Designing a nanobody against FliT

How does a binder fit a surface that is both oily and charged? This largely helical site on the flagellar protein FliT from Alcaligenaceae sets hydrophobic side chains, which tend to shun water, beside arginines, which need water or polar partners. All structures and effects on binding described here come from computer prediction, with none measured at the bench.

The target: MNTSVLGHYETIARISHRMLDEAQAKRWDQVLSLGEQYRQAVEVLRNQGVLSDNDREARRALISGILDDDARIRALIFPELERLGTLIGDLRHQRNVLQSYCKQSGHP

The starting nanobody: EVQLVESGGGLVQPGGSLRLSCAASGRIDRTYDMGWYRQAPGKGRELVAGISTIFGLTGYADSVKGRFTISRDNAKNTLYLQMNSLRPEDTAVYYCAFGTGVDDFGDPEDMDYWGQGTLVTVSS

Computed backbone of the complex, before any changes:
Amino acid sequence: MNTSVLGHYETIARISHRMLDEAQAKRWDQVLSLGEQYRQAVEVLRNQGVLSDNDREARRALISGILDDDARIRALIFPELERLGTLIGDLRHQRNVLQSYCKQSGHP
Amino acid sequence: EVQLVESGGGLVQPGGSLRLSCAASGRIDRTYDMGWYRQAPGKGRELVAGISTIFGLTGYADSVKGRFTISRDNAKNTLYLQMNSLRPEDTAVYYCAFGTGVDDFGDPEDMDYWGQGTLVTVSS
């Protein structure tokens, strides 16, 4: 049985599901940490030189779950990136206004 | 409902280079496996190079490793095969194939959509 090959897909699926859970909880530091674990698990798979195997049906089921998790994670990440971009813009504007005010208040 | 059109084949001298292109159209959003296969006269189709989009897996036949490079342009929905240091034994009809499987590009029987093929002839 090729359980070691299927085991790599099971590991990736577990990591992706945990990433979804943490993204839903807005724990972005955990999403980033799990993303690195995901990348490392994929790299292990790449180093195995994986081709087709006898566990095709089980592998396809795991990958289907991984793809669903990925779509949901992306749907949560994109609005957060937009929000952070807006927030950074607002903070920069606010700083510029305050600095301008302080320069104008120099009465001598 | 995927349509594949290969181009870039031709006659080339030993040691030369060619770049094959495969333009894909239709319902390609669920075709995760992509590959180049070749068929020499009297032989079956064999994998030359494959790529899977889910995990970025690539595979090459031993006979082409270091000489051929598979790549894709996602924006243009185009798959490429850069063939360098060509040899007479690379002479074949080259086929582009897309599959709905994932990480299943090693066996041509697992691919779902095929192009018409483009002939590559390596001869002086």

Numbering runs sequentially along each chain, without an antibody scheme. Each mutant carries one binder substitution and is compared with the working design, the best so far.

What does Gly56 to Pro do in CDR2, where the glycine only grazes target Arg46? Predicted affinity decreases, and no reliable bound structure emerges. Proline restricts the backbone and removes an amide hydrogen, which this loop may not tolerate.

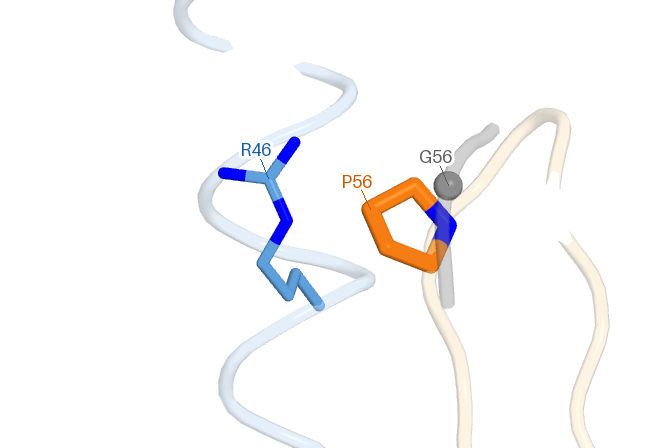
Gly56 to Pro near target Arg46, with the old side chain gray, the new one orange and target residues blue. The close-ups each come from a single predicted structure, whose polar contacts are dashed; the description keeps to bonds found in a majority of the models.

What about Leu57 to Tyr, replacing a CDR2 side chain that rests against target Leu45 and Arg46? This is expected to hurt. The mutant's placement is uncertain, but a rigid ring with a hydroxyl may fit this spot less well than branched leucine.

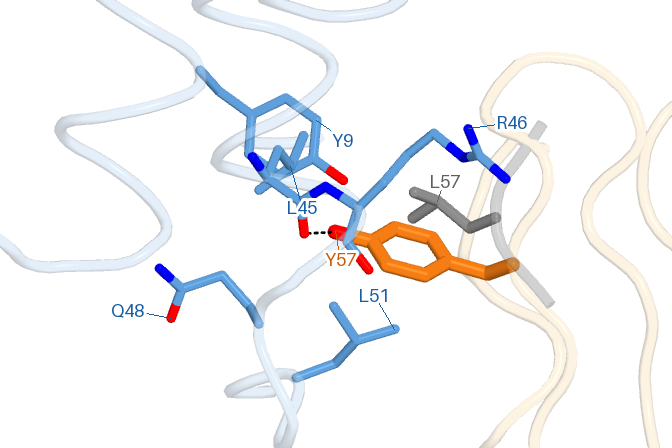
Leu57 to Tyr, with target Tyr9, Leu45, Arg46, Gln48 and Leu51.

In CDR3, Asp103 hydrogen bonds to target Tyr9, so how does Asp103 to Arg fare? It is predicted to be deleterious and yields no dependable pose. Repulsion is a plausible cause, since the positive charge would lie near target Arg56, Arg59 and Arg60.

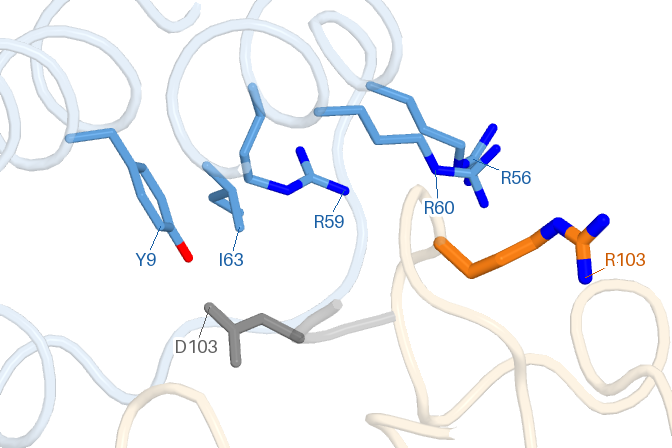
Asp103 to Arg laid onto the earlier design's pose, with target Tyr9, Arg56, Arg59, Arg60 and Ile63.

And Asp103 to Glu, which lengthens that partner of target Tyr9? Predicted affinity increases, and Glu103 enters the working design. It keeps the hydrogen bond, packs against target Tyr9 and Ile63, and adds a backbone hydrogen bond with Arg59. The extra methylene probably lets it combine polar bonding with nonpolar contact.

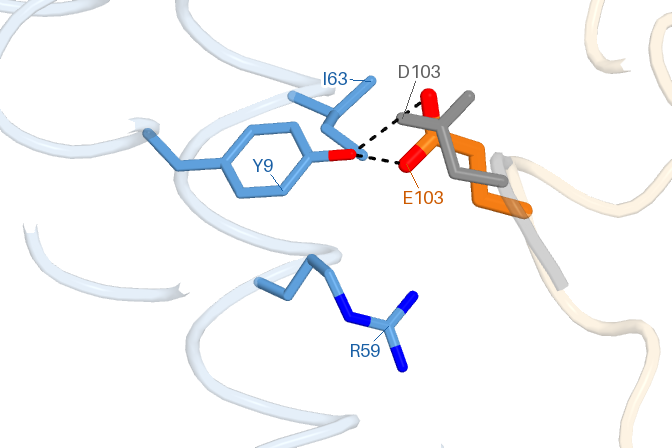
Asp103 to Glu, with target Tyr9, Arg59 and Ile63.

Next door, Val102 now lies against target Arg60 and Ile63; what comes of Val102 to Leu? The result is a predicted gain, and it is carried forward. Leucine contacts target Ile63 and Ser64, and its longer reach may cover this stretch of helix more snugly.

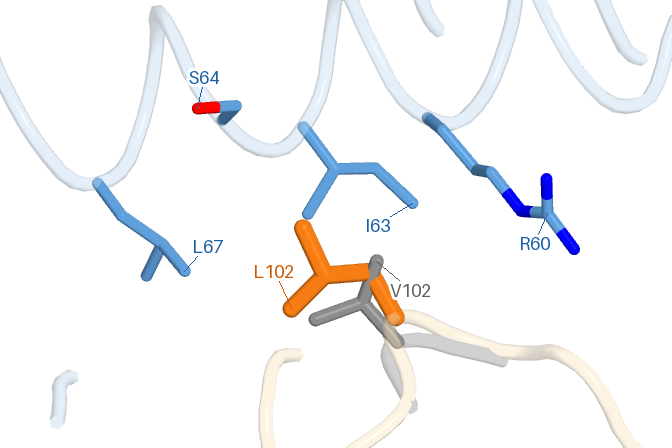
Val102 to Leu, with target Arg60, Ile63, Ser64 and Leu67.

How does Gly106 to Tyr affect CDR3, where the glycine skims target Asp53? It is predicted to be neutral, so glycine stays. The ring settles against target Leu51, Ser52 and Asp53, but contact at this edge apparently adds little, or is offset by lost flexibility.

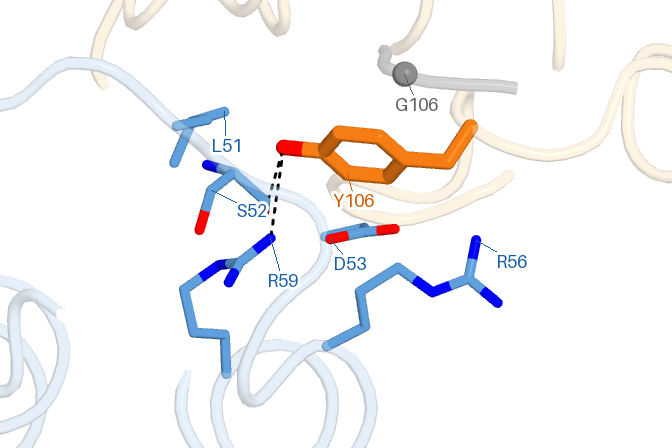
Gly106 to Tyr, with target Leu51, Ser52, Asp53, Arg56 and Arg59.

What follows from Asp107 to Pro, at a CDR3 position with no persistent target contact? A loss is predicted. Proline meets target Arg56, Leu102 reaches target Leu67, and Glu103 forms salt bridges with target Arg56 and Arg60. However, Glu103 gives up its hydrogen bond to target Tyr9 and its packing against Tyr9 and Ile63, which seem to be worth more.

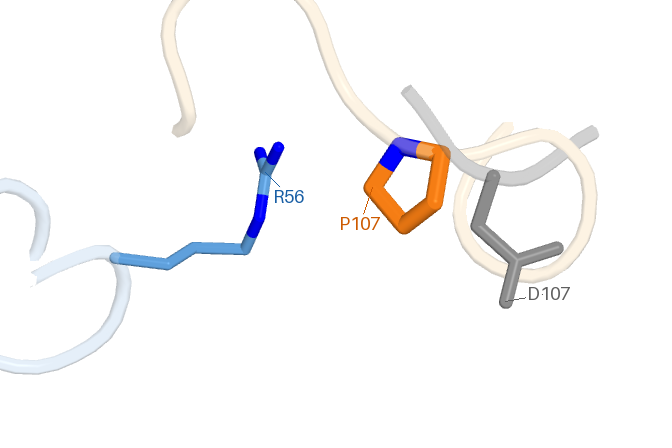
Asp107 to Pro, with target Arg56.

Back in CDR2, what does Gly56 to Glu do at the position that grazes target Arg46? It is expected to help and joins the working design. Glutamate also only brushes Arg46, so direct contacts do not explain the result. Longer-range attraction to this arginine-rich site is one possibility.

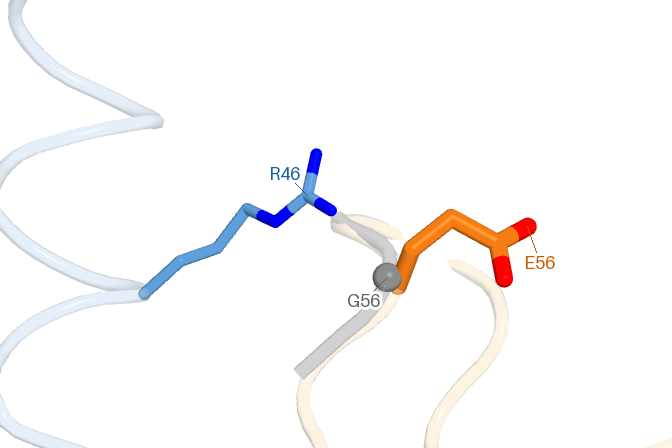
Gly56 to Glu, with target Arg46.

Asp104 in CDR3 forms salt bridges with target Arg56 and Arg60, so what happens with Asp104 to Tyr? Predicted affinity decreases sharply, leaving no trustworthy pose. Tyrosine can stack against arginine but cannot balance its charge, and its bulk could also interfere.

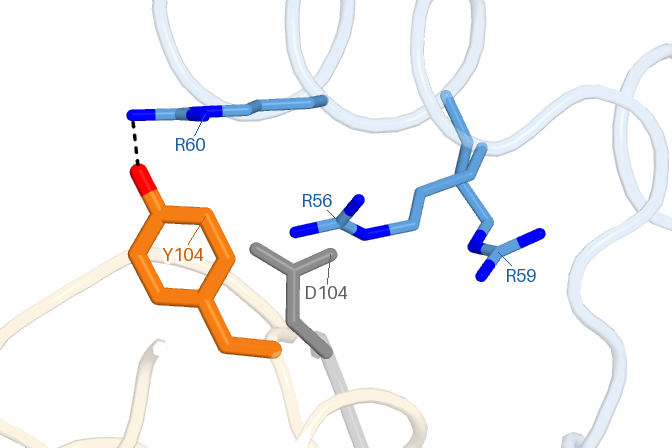
Asp104 to Tyr, with target Arg56, Arg59 and Arg60.

What is the effect of Tyr32 to Ala in CDR1, where the ring makes only glancing contact with target Leu67? The predicted loss is large, and the complex cannot be modelled with confidence. So light a contact hardly accounts for that; the ring may instead support the nanobody's own binding loops.

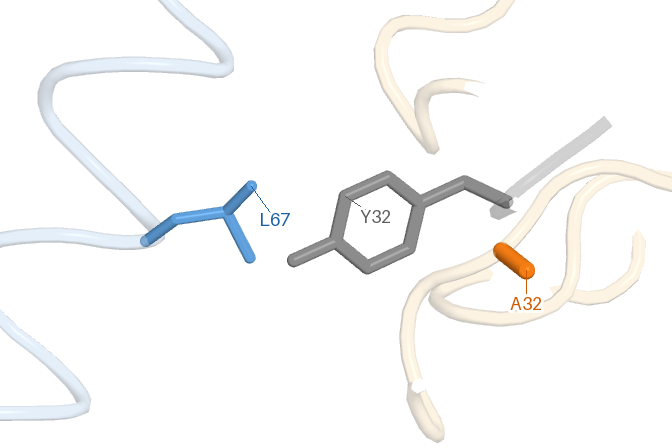
Tyr32 to Ala, with target Leu67.

How about Ile51 to Phe, at a CDR2 residue that scarcely reaches the target's Leu51? This is predicted to be strongly deleterious, with no convincing bound arrangement. The side chain here usually points into a nanobody's core, where a ring could disturb the base of the loop.

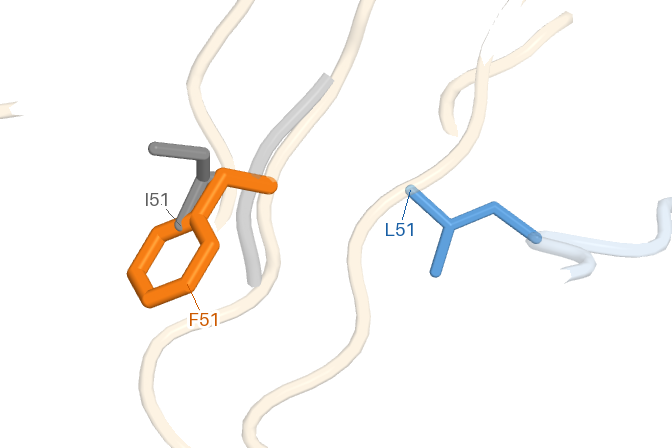
Ile51 to Phe laid onto the earlier design's pose, with target Leu51.

What does Asp104 to Ser do, putting a small polar group in place of the partner of target Arg56 and Arg60? It is expected to hurt badly, and the pose is again unresolved. Since small serine and bulky tyrosine both fare poorly, the missing negative charge is the likeliest shared cause.

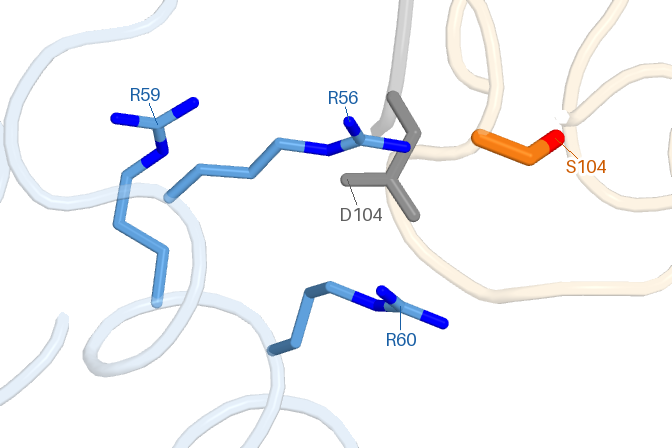
Asp104 to Ser, with target Arg56, Arg59 and Arg60.

What happens when Glu103 to Gly removes the side chain that bonds to target Tyr9 and packs against Tyr9 and Ile63? Predicted affinity decreases. Only the backbone hydrogen bond with target Arg59 survives at this position. Binder Leu102 and Asp104 also engage Arg59, while Leu57 leaves target Leu51 and Leu102 leaves target Ser64. The new bonds apparently cannot replace the lost contacts.

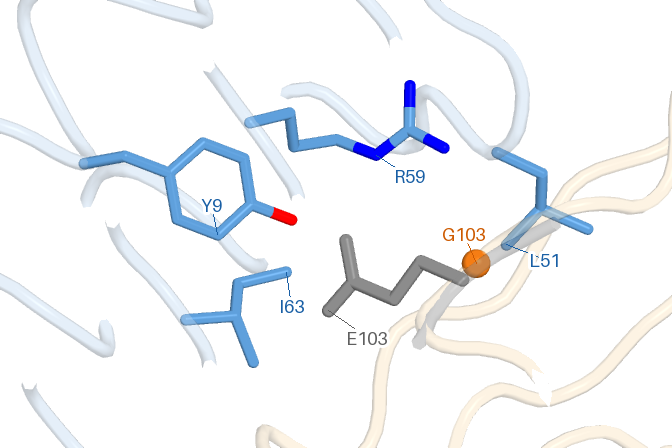
Glu103 to Gly, with target Tyr9, Leu51, Arg59 and Ile63.

And Glu103 to Asp, restoring the starting residue beside target Tyr9, Arg59 and Ile63? A large loss is predicted. Aspartate keeps the hydrogen bonds and the Ile63 contact but does not pack against Tyr9. Binder Asp104 gains contacts with target Arg56 and Arg59, while Leu57 and Leu102 lose target Leu51 and Ser64, respectively. Glutamate's reach again seems to matter, though the contacts do not explain why aspartate costs more than glycine.

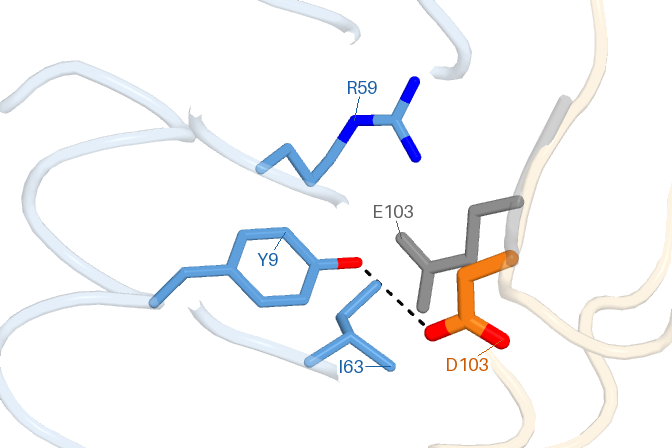
Glu103 to Asp, with target Tyr9, Arg59 and Ile63.

In CDR2, Thr58 lightly touches target Gly49, Val50 and Leu51; how does Thr58 to Ala compare? It is predicted to be deleterious, even though a hydrogen bond appears between its backbone and that of target Leu51. The contacts leave this unexplained, although threonine's preference for an extended backbone may steady the strand.

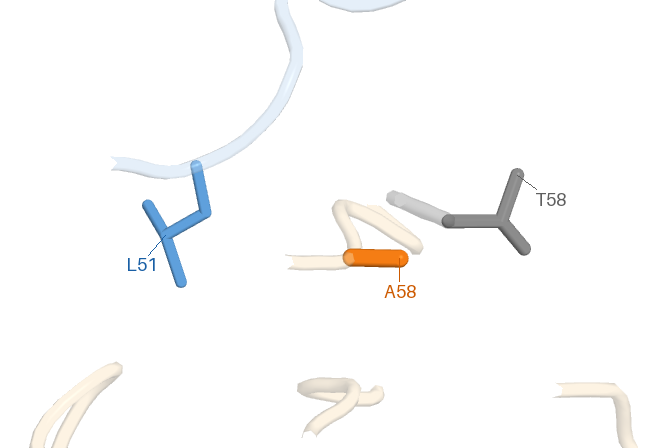
Thr58 to Ala, with target Leu51.

What does Asp110 to Tyr do to CDR3, where the acid forms a salt bridge with target Arg56? Predicted affinity is about unchanged, and aspartate is retained. Tyrosine packs against Arg56, binder Asp104 adds a salt bridge with target Arg59, and Leu57 loses target Leu51. These exchanges may roughly cancel, suggesting that charge matters less here than at position 104.

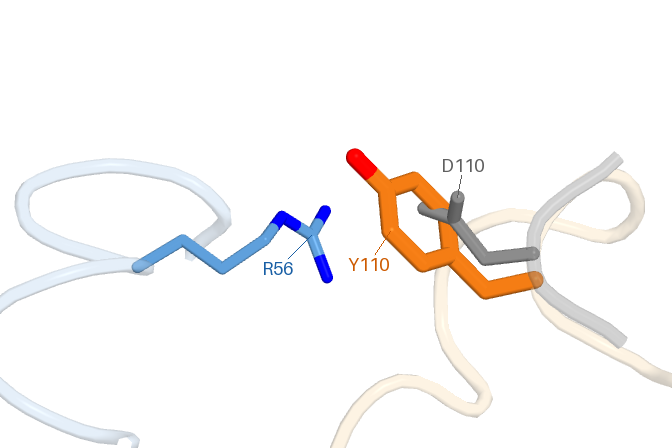
Asp110 to Tyr, with target Arg56.

What comes of Ile51 to Ser, shrinking the CDR2 residue that just brushes the target's Leu51? Predicted affinity decreases steeply. The pose shifts, serine makes no lasting target contact, and binder Leu57 parts from target Leu51. Taken with the phenylalanine mutant, this suggests that isoleucine's size and shape hold CDR2 in position.

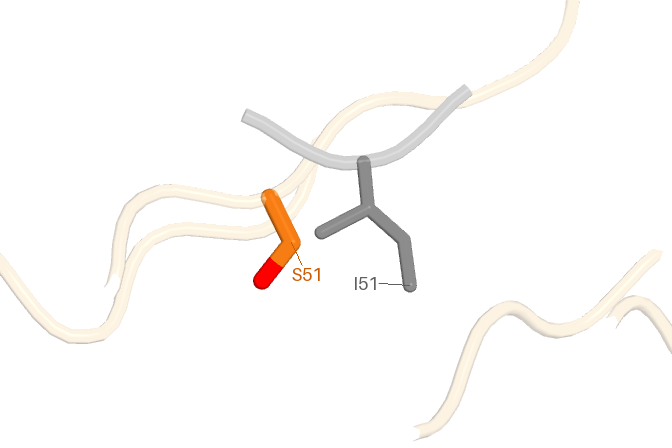
Ile51 to Ser, with no target residue close enough to be drawn.

The best design overall combines Gly56 to Glu, Val102 to Leu and Asp103 to Glu. It shows a large predicted gain over the start, and its interface is modelled with moderate confidence.

Its sequence: EVQLVESGGGLVQPGGSLRLSCAASGRIDRTYDMGWYRQAPGKGRELVAGISTIFELTGYADSVKGRFTISRDNAKNTLYLQMNSLRPEDTAVYYCAFGTGLEDFGDPEDMDYWGQGTLVTVSS

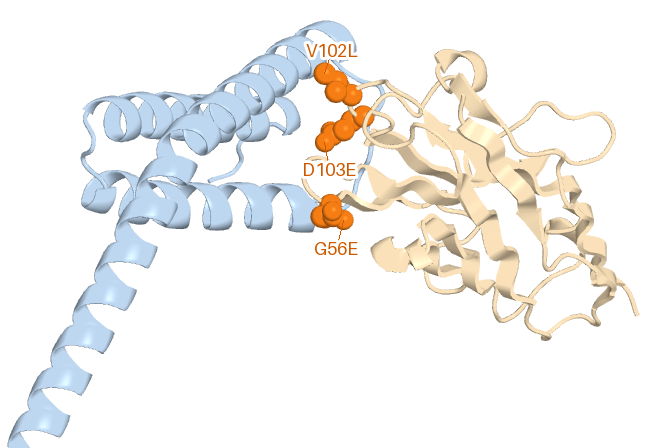
The whole final complex, with the target pale blue, the binder pale orange and side chains that differ from the start as orange spheres.

What, then, does FliT want from a binder? The predictions favor hydrophobic side chains over its nonpolar surface. Binder Phe55 covers target Tyr9, Ile12, Val42, Leu45 and Ile66, Ile54 meets target Ile63 and Leu67, and Phe105 meets target Leu51, though none of these was varied. Leucine is preferred at binder position 57, against target Leu45, Arg46 and Leu51, and at 102, against target Arg60, Ile63 and Ser64.

They also favor well-placed acids: Glu103 to reach target Tyr9 and Ile63, Asp104 to pair with target Arg56 and Arg60, and Glu56 near target Arg46. Position 110 accepts aspartate or tyrosine. Binder Tyr32, Ile51 and Thr58 are best kept despite their faint contacts. The predictions argue against proline at 56 or 107, tyrosine at 57, a positive or shorter residue at 103, and loss of the charge at 104.